Researcher: The target is a DUF2397 family protein from Bacillota.

Target sequence: MKINEKLTKPITEVNYLRAENVDRYRVIIRFFYEQYEKIQYWLYKEDVFEAMIQTGLFPDYTLDQCQSDLSSLTEWKNLIAIQDTSKVTSIEEFKNRKYRYQLSEYTIEIERMTLKLENLQVEGASLEPTLLERIQYQIMCIETLQDASMEEIHTWWKDLNANFIRLNQNYQDYIRTLNNAKAEEMMKTESFLLFKDTFNKTGYRHH

Starting antibody Fv, numbered sequentially along each chain: VH: EVQLVESGGGLVKPGGSLKLSCTASGFTFSKSAMSWVRQTPEKRLEWVAFITYLRGGTYYPDTVKGRFTISRDNAENTLYLQMSSLKSEDTAIYYCARVKNMVMDYWGLGTTLTVSS VL: DIQMTQSPSSLSASLGGRVTITCKASQDVSARLAWYQHKPGKGPRLLIHYYYKLQPGIPSRFSGSGSGRDYSFSISNLEPEDVATYYCLQYYFLNSFGAGTKLELK

In silico complex, binder last:
């Protein structure tokens, strides 16, 4: 394992994920991210405040709280704040300058990670128990394909291969999620291991 | 000509047991996978068991798993379904079927099981 | 568990007519769809496997089509012998039948 200073450096941009008002911060960052994907990179406090109210999750949310939240996210380097540079003719206009905000590069990637994590747990828990059963069933059904057409055999092979790719991609999570000796025993069967070995060799070949 | 003849149906009280038989002829039974399928009084078809012929693998839906056992005697060309802990929901006509190309291509005429108090 | 939704539950049609029955699976069944005919006092009869392939001895007025989750079965030039209940079956993973369609003649 190679170690460099970037590996051990703190990432302050994740602080909002564990802060007391994490619910507000995560909604604000999600709103910025959704606008970023629509190529609207710069937002004003009023845009953020209106978005927060429209969620219906924060009925007592105030503009002062919105300003405080934006300031915290700017301090944690989640947002880049820039003061609008209009020509000013008075001290009063200077004091009333508006800030515009955008996501930092690190925060864009953090939000991509949190989106991936949200989807990870919904998909993995309900589908993985049946995947091994499907593969075992498909292998055992080879006995019934002796008189099958080439089209039927090709479909059988394609489906088995696709399910085995899915299993291989999720192998460690499948074992951990299924605290189940039966799943491990199925993966150790001679039939399953022989197919897995054949699959790995065939997987390097184009068909 | 393929023939499948089921037998052993009858009237059983809830919690009872019964063994169905299916005698096969007109094909090589020892090289055929086999299934049991039932038709309920509501005219629904429900698969209840599948057995392979090379490795003797058996498969069941959750509704009968642990209560039903499919088995075969290749010397007698006979398929069996051992049923235990019978419920009123198990009342049905039970068909034996040959499996070819993953589908049930020939079925018997069925034998009737009634589970009643 | 793969659920099969078969429509309609019953049909009434005239001799020589055409009817269509549909099945929708709860997930993709990858062409592993069969159609059965069932008459009282007899075992079910396999008509079509692999969604479109007619079994030997089945008249060409029976047909099947579809893909993915959505499959259709049609009978053209209806004859009196076609009065029966029809079922779809998925055999992609284990077996699940549709609820059936009872066909009657007017």
């Amino acid at each position: 394992m190679k170690i460099n200073e970037k590996l051990t450096k703190p990432i302050t941009e994740v602080n909002y994920l564990r802060a007391e008002n994490v619910d507000r911060y995560r909604v604000i960052i999600r709103f910025f991210y959704e606008q970023y994907e629509k190529i609207q990179y710069w937002l004003y406090k009023e845009d953020v405040f209106e978005a927060m109210i429209q969620t219906g999750l924060f009925p007592d949310y105030t503009l002062d709280q919105c300003q405080s939240d934006l300031s915290s996210l700017t301090e944690w380097k989640n947002l880049i704040a820039i003061q609008d540079t209009s020509k000013v003719t008075s001290i009063e206009e200077f004091k009333n300058r508006k800030y515009r905000y955008q996501l930092s590069e690190y925060t864009i990637e953090i939000e991509r990670m949190t989106l991936k994590l949200e989807n990870l747990q919904v998909e993995g828990a309900s589908l993985e128990p049946t995947l091994l059963e499907r593969i075992q069933y498909q292998i055992m059904c080879i006995e019934t394909l002796q008189d099958a057409s080439m089209e039927e055999i090709h479909t059988w092979w394609k489906d088995l291969n696709a399910n085995f790719i899915r299993l291989n991609q999720n192998y460690q999570d499948y074992i951990r999620t299924l605290n189940n000796a039966k799943a491990e025993e199925m993966m150790k069967t001679e039939s399953f291991l022989l197919f897995k070995d054949t699959f790995n060799k065939t997987g390097y070949r184009h068909h | 000509e393929v023939q499948l003849v089921e037998s052993g149906g009858g009237l059983v009280k809830p919690g009872g047991s019964l063994k169905l038989s299916c005698t096969a002829s007109g094909f090589t039974f020892s090289k055929s996978a086999m299934s049991w399928v039932r038709q309920t009084p509501e005219k629904r078809l429900e698969w209840v068991a599948f057995i392979t012929y090379l490795r003797g693998g058996t498969y069941y839906p959750d509704t009968v798993k642990g209560r039903f056992t499919i088995s075969r005697d290749n010397a007698e060309n006979t398929l069996y379904l051992q049923m235990s802990s019978l419920k009123s929901e198990d009342t049905a006509i039970y068909y034996c079927a040959r499996v070819k190309n993953m589908v049930m291509d020939y079925w018997g005429l069925g034998t009737t099981l009634t589970v009643s108090s | 568990d793969i659920q099969m939704t078969q429509s309609p539950s019953s049909l009434s049609a005239s001799l020589g007519g055409r009817v269509t029955i549909t099945c929708k699976a709860s997930q993709d069944v990858s062409a592993r769809l069969a159609w059965y005919q069932h008459k009282p006092g007899k075992g079910p009869r396999l008509l079509i496997h692999y969604y479109y392939k007619l079994q030997p001895g089945i008249p060409s007025r029976f047909s099947g089509s579809g893909s993915g989750r959505d499959y259709s079965f049609s009978i053209s030039n209806l004859e009196p012998e076609d009065v029966a209940t029809y079922y779809c079956l998925q055999y992609y993973f284990l077996n699940s039948f549709g609820a059936g369609t009872k066909l009657e003649l007017k």

Modeller: All structures and outcomes here are computed predictions, not measurements.

Researcher: Is VH A33R+F50I+Y59D an upgrade or a downgrade?

Modeller: A large predicted downgrade. VH F50 lies against target Y137, and VH Y59 against Y137 and M140, while VH A33 only grazes T144. The new design has no reliable pose. Losing both rings may uncover this hydrophobic patch, or arginine may crowd it.

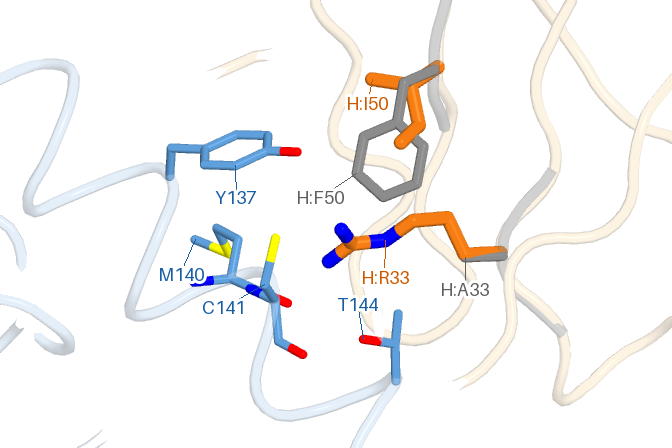
VH A33R+F50I overlaid on the earlier pose near target Y137, M140 and T144, with old side chains gray, new ones orange and target residues blue. Here and below, any dashes link polar atoms that lie close in one sampled model; the description keeps to bonds found in a majority of the models.

Researcher: Should VL S30K+R32K+Y92L go into affinity maturation?

Modeller: No; predicted binding falls. All three original residues meet target D159: S30 by a hydrogen bond, R32 by a salt bridge and Y92 by packing. The replacements yield no dependable pose, so positive charge alone seems insufficient here.

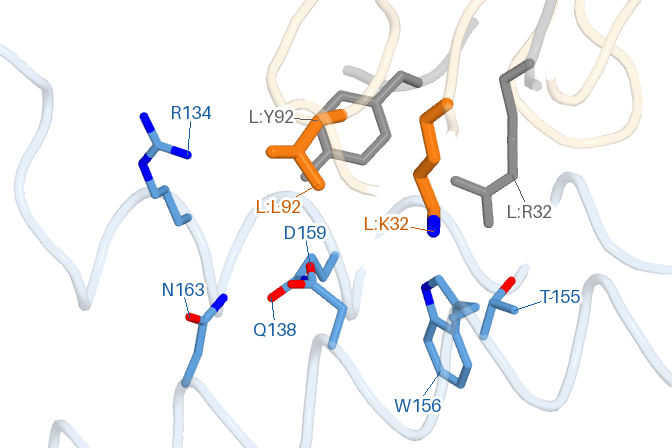
VL R32K+Y92L near target T155, W156 and D159.

Researcher: Does VH M102V with VL Y50F+F93W improve or spoil binding?

Modeller: It improves predicted binding and becomes the baseline. In CDR-H3, valine keeps methionine's packing on target C141 and L145 and its backbone bond to T144. VL F50 gives up a hydrogen bond to target T155 but still covers E151, E152 and T155. VL W93 offers a larger ring to target E133, R134 and Y137. The contacts don't reveal which substitution helps.

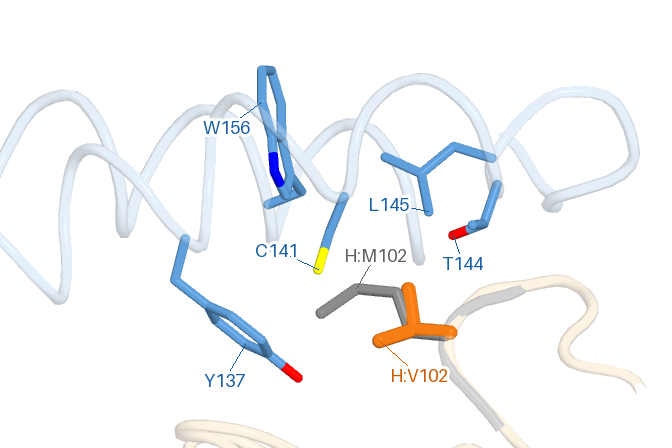
VH M102V among target C141, T144, L145 and W156.

Researcher: Is VH T52V+Y53V with VL F50M tighter or looser than that baseline?

Modeller: Much looser, as modelled. VH V52 adds contact with target M140, but V53 keeps only a backbone bond to E143, losing tyrosine's packing and other hydrogen bonds to E143 and Q146. VL M50 reaches only target E152. Both lost rings may matter.

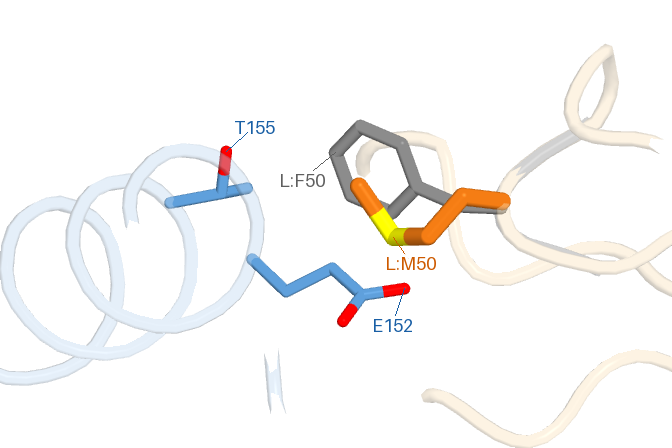
VL F50M near target E152 and T155, with the old binder overlaid on the new pose.

Researcher: What is the expected outcome of VL R32T+L94V?

Modeller: Probably greatly diminished binding, with no trustworthy pose. Threonine cannot replace the CDR-L1 arginine's salt bridge to target D159, and valine has less reach than the CDR-L3 leucine resting on target Y137.

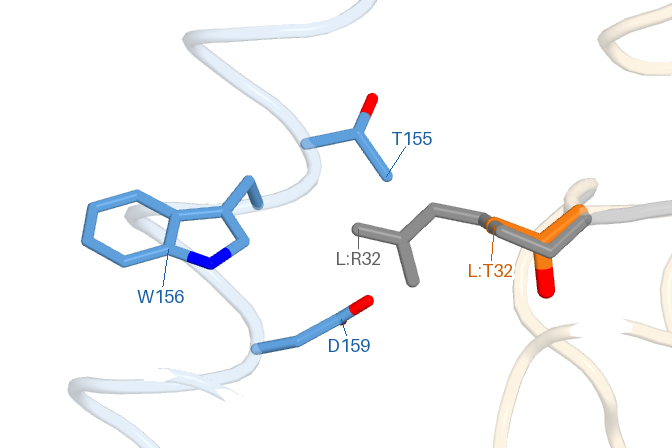
VL R32T overlaid on the earlier pose near target T155, W156 and D159.

Researcher: Does VH V102K with VL K53N+Y91F hold the target more tightly?

Modeller: Seemingly not; its predicted grip loosens sharply and the pose is uncertain. Lysine puts a charge where VH V102 meets nonpolar target C141 and L145, which is probably costly. VL K53N also removes the charge paired with target E151, while VL Y91 has only marginal contact with Y137 to lose.

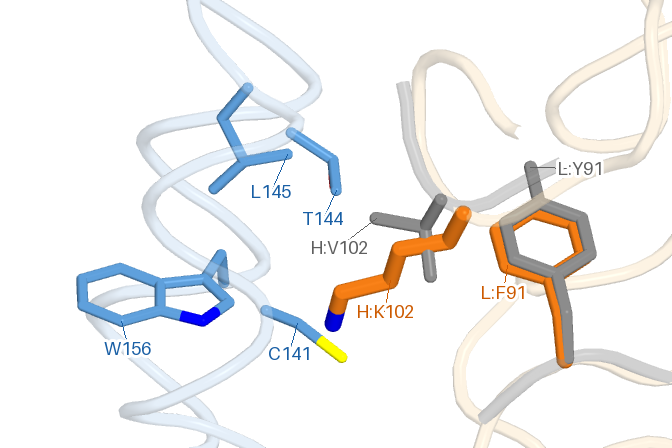
VH V102K and VL Y91F overlaid on the earlier pose near target C141, L145 and W156.

Researcher: Is VH K100D with VL S30V a step up or down?

Modeller: Down, by prediction. The VH K100 salt bridge to target D147 gives way to two negative charges close together. VL V30 touches target D159 without serine's hydrogen bond, and VL R32 loses its bridge to D159 too. New hydrogen bonds from VL R32 and Y92 apparently don't compensate.

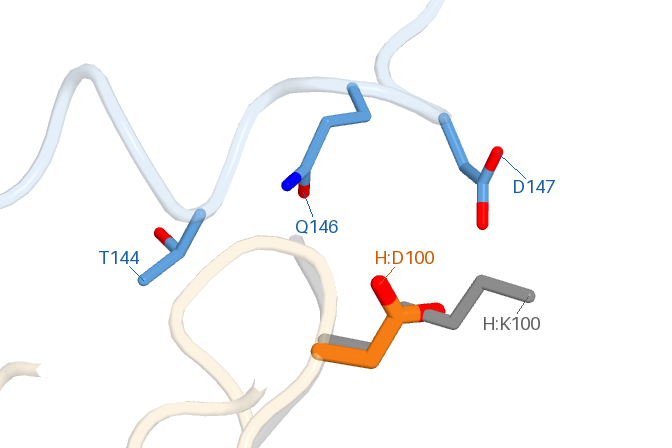
VH K100D near target Q146 and D147.

Researcher: Does VL R32Y+F50Y+W93F belong in a maturation round?

Modeller: No; it is expected to undermine binding badly, and no pose is convincing. Positions 50 and 93 merely regain their starting residues, so suspicion falls on R32Y, which removes the charge facing target D159, though it isn't isolated.

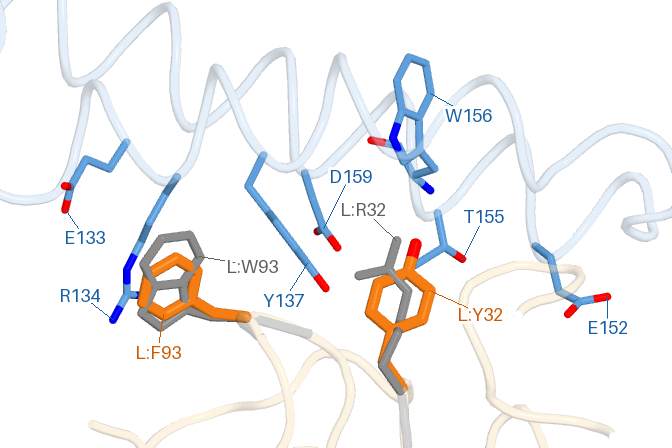
VL R32Y+W93F overlaid on the earlier pose near target R134, Y137 and D159.

Researcher: Does VH R55Y with VL F50G+Y91W help or harm binding?

Modeller: It does heavy harm in the prediction, leaving the pose unresolved. Glycine strips away the ring covering target E151, E152 and T155. Bulky rings also replace VH R55, against target M140, and VL Y91, near Y137; either might fit poorly.

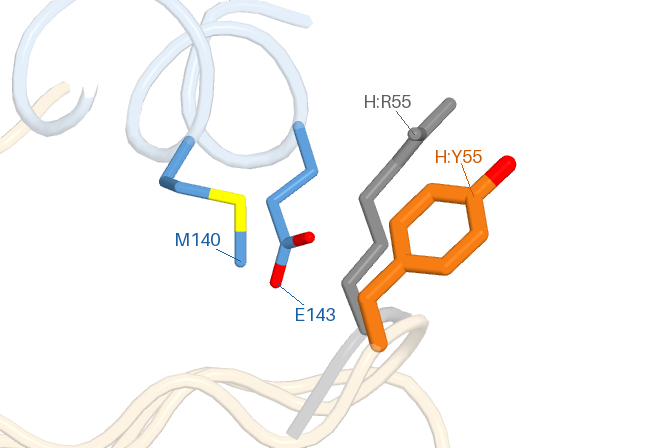
VH R55Y overlaid on the earlier pose near target M140 and E143.

Researcher: Tighter or looser with VH Y53F and VL F50L?

Modeller: Predicted to be far looser, with no credible pose. VH Y53 bonds to target E143 and Q146, and phenylalanine lacks its hydroxyl. Leucine at VL 50 stays hydrophobic but loses the flat face against the target helix. Either could be responsible.

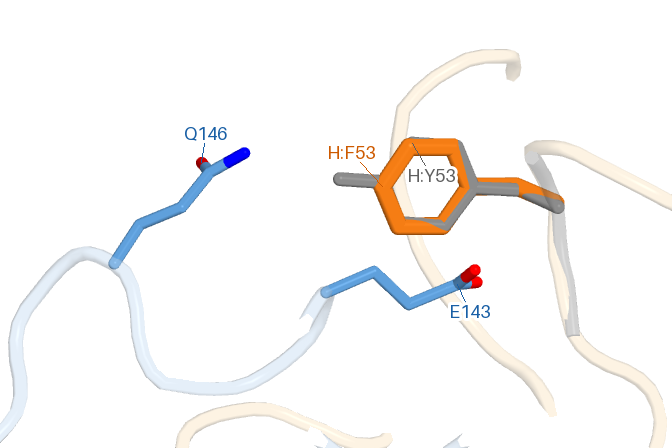
VH Y53F overlaid on the earlier pose near target E143 and Q146.

Researcher: What should we expect from VH T52S+R55L?

Modeller: Probably improved binding, and this is the new baseline. In CDR-H2, S52 hydrogen-bonds to target E143, which threonine only rests against, and also reaches M140. L55 keeps arginine's M140 contact and adds packing and a backbone bond to E143. VH F50 shifts from target Y137 to M140. The smaller side chains may let the loop settle closer.

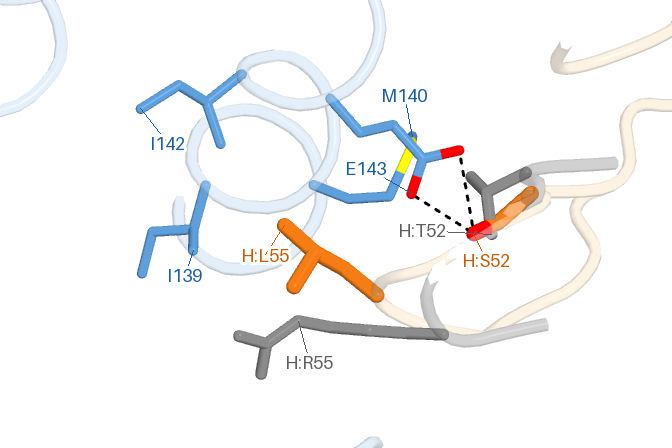
VH T52S+R55L beside target M140 and E143.

Researcher: Does VH S52V with VL R32A+F50Y grip more tightly?

Modeller: Seemingly not; the modelled grip is much weaker. Valine loses serine's hydrogen bond to target E143, and alanine abandons target T155 and the D159 salt bridge. VL Y50 regains its bond to T155 and VL K53 adds polar contacts, apparently without making up the loss.

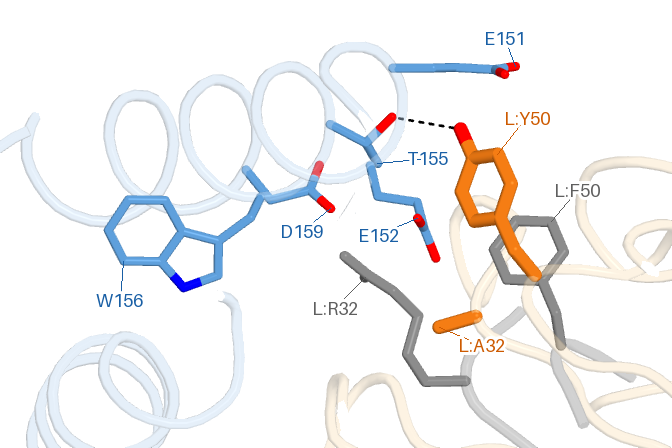
VL R32A+F50Y near target E152, T155 and D159.

Researcher: Upgrade or downgrade for VL F50N+Y52D?

Modeller: A steep predicted downgrade, without a reliable pose. CDR-L2 loses its ring against target E151, E152 and T155, and an aspartate replaces the tyrosine bonded to E151. That acidic patch would plausibly repel it.

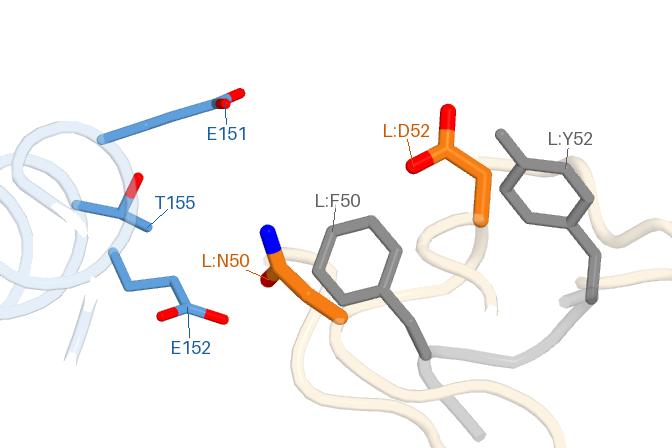
VL F50N+Y52D near target E151, E152 and T155.

Researcher: Should VH Y53L+K100N with VL Y91H be carried forward?

Modeller: No; computed binding declines. VH L53 loses tyrosine's hold on target E143 and Q146, and neutral N100 only brushes D147, with no salt bridge. VL H91 gains a backbone bond to target Y137 and VH N101 finds new partners, but seemingly too little is recovered.

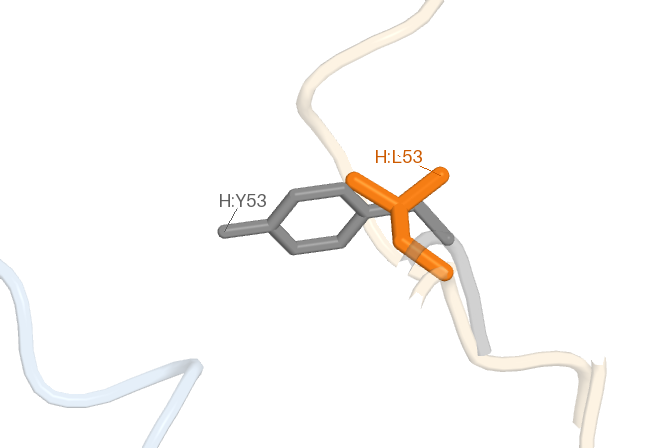
VH Y53L, with the old binder overlaid on the new pose and no target residue close enough to draw.

Researcher: Does VH S52H+Y59T with VL S30Y improve or spoil binding?

Modeller: It tends to spoil it in the model. VH H52 bonds to the backbone of target M140, but neighbouring VH Y53 and L54 lose their backbone bonds to E143. VH T59 largely gives up tyrosine's packing on target Y137 and M140, and VL Y30 lacks serine's bond to D159.

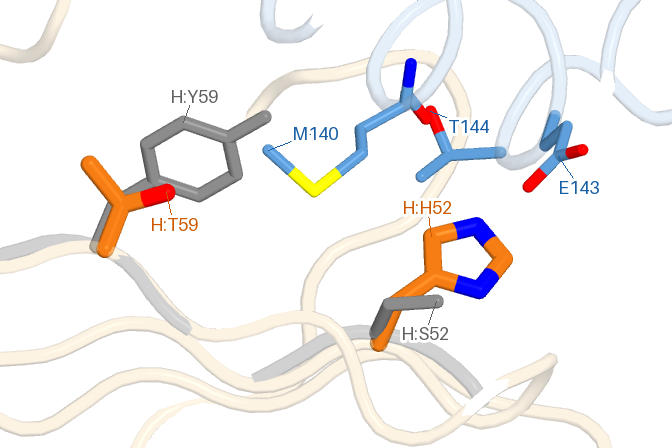
VH S52H+Y59T near target M140 and E143, with the old binder overlaid on the new pose.

Researcher: Is VH L55R with VL F50Y+W93F tighter or looser?

Modeller: Looser, by prediction. All three restore starting residues. VH R55 makes no lasting contact, whereas leucine touches target M140 and E143. VL F93 keeps tryptophan's partners, and VL Y50 adds its bond to target T155, so an extra hydrogen bond doesn't guarantee a gain.

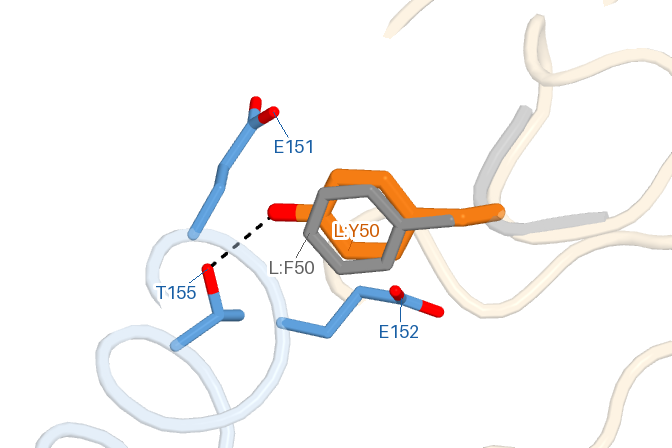
VL F50Y near target E151, E152 and T155.

Researcher: What is the expected outcome of VH L55R+G57S with VL Y92F?

Modeller: Probably improved binding, making this the baseline. Here VH R55 forms a salt bridge with target E143 in place of leucine's packing and backbone bond, so its role seems to depend on context. VH S57 makes no steady contact, like glycine, and VL F92 rests on target D159 as tyrosine does. VH S52 and Y53 lose hydrogen bonds to target E143, while Y53 gains packing on T144, and VH K31 and N101 bond to Q146. No single substitution can be credited.

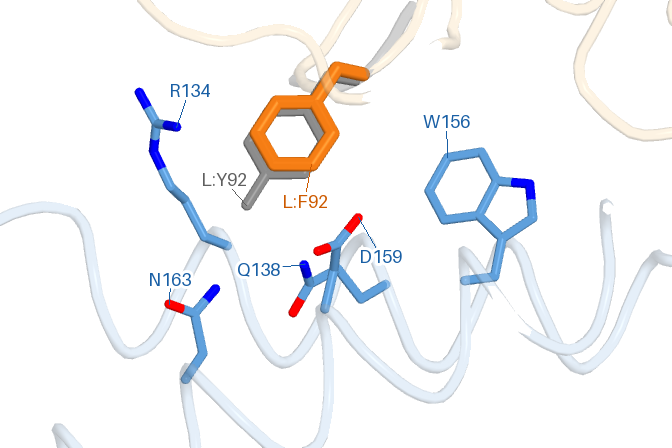
VL Y92F near target R134, W156 and D159.

Researcher: Which design is best overall?

Modeller: That last one, with a confidently modelled interface and far better predicted binding than the start. It carries VH T52S+G57S+M102V and VL Y50F+Y92F+F93W.

Final sequence: VH: EVQLVESGGGLVKPGGSLKLSCTASGFTFSKSAMSWVRQTPEKRLEWVAFISYLRGSTYYPDTVKGRFTISRDNAENTLYLQMSSLKSEDTAIYYCARVKNVVMDYWGLGTTLTVSS VL: DIQMTQSPSSLSASLGGRVTITCKASQDVSARLAWYQHKPGKGPRLLIHFYYKLQPGIPSRFSGSGSGRDYSFSISNLEPEDVATYYCLQYFWLNSFGAGTKLELK

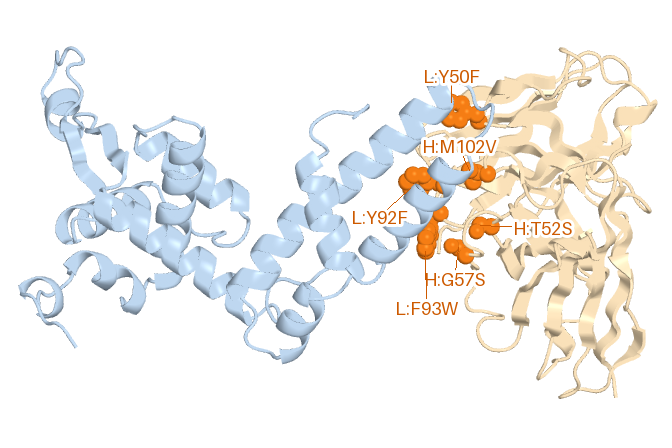
The final complex, with the target pale blue, the binder pale orange and side chains differing from the start as orange spheres.

Researcher: What does this target want from a binder?

Modeller: The predictions favor positive or hydrogen-bonding partners for its acidic residues: VL R32 and S30 for target D159, VL K53 and Y52 for E151, VH K100 for D147 and, in the final setting, VH R55 for E143.

They also favor aromatic packing: VH F50 and Y59 and VL W93 around target Y137 and M140, VH Y53 near T144, and VL F50 across E151, E152 and T155. A compact hydrophobic residue at VH 102 suits target C141 and W156, and small serine suits VH 52.

They argue against acids facing acidic patches, charge at VH 102, replacing VL R32 or VH Y53, and nonaromatic residues at VL 50. Every design changes several positions together, so these preferences remain inferences.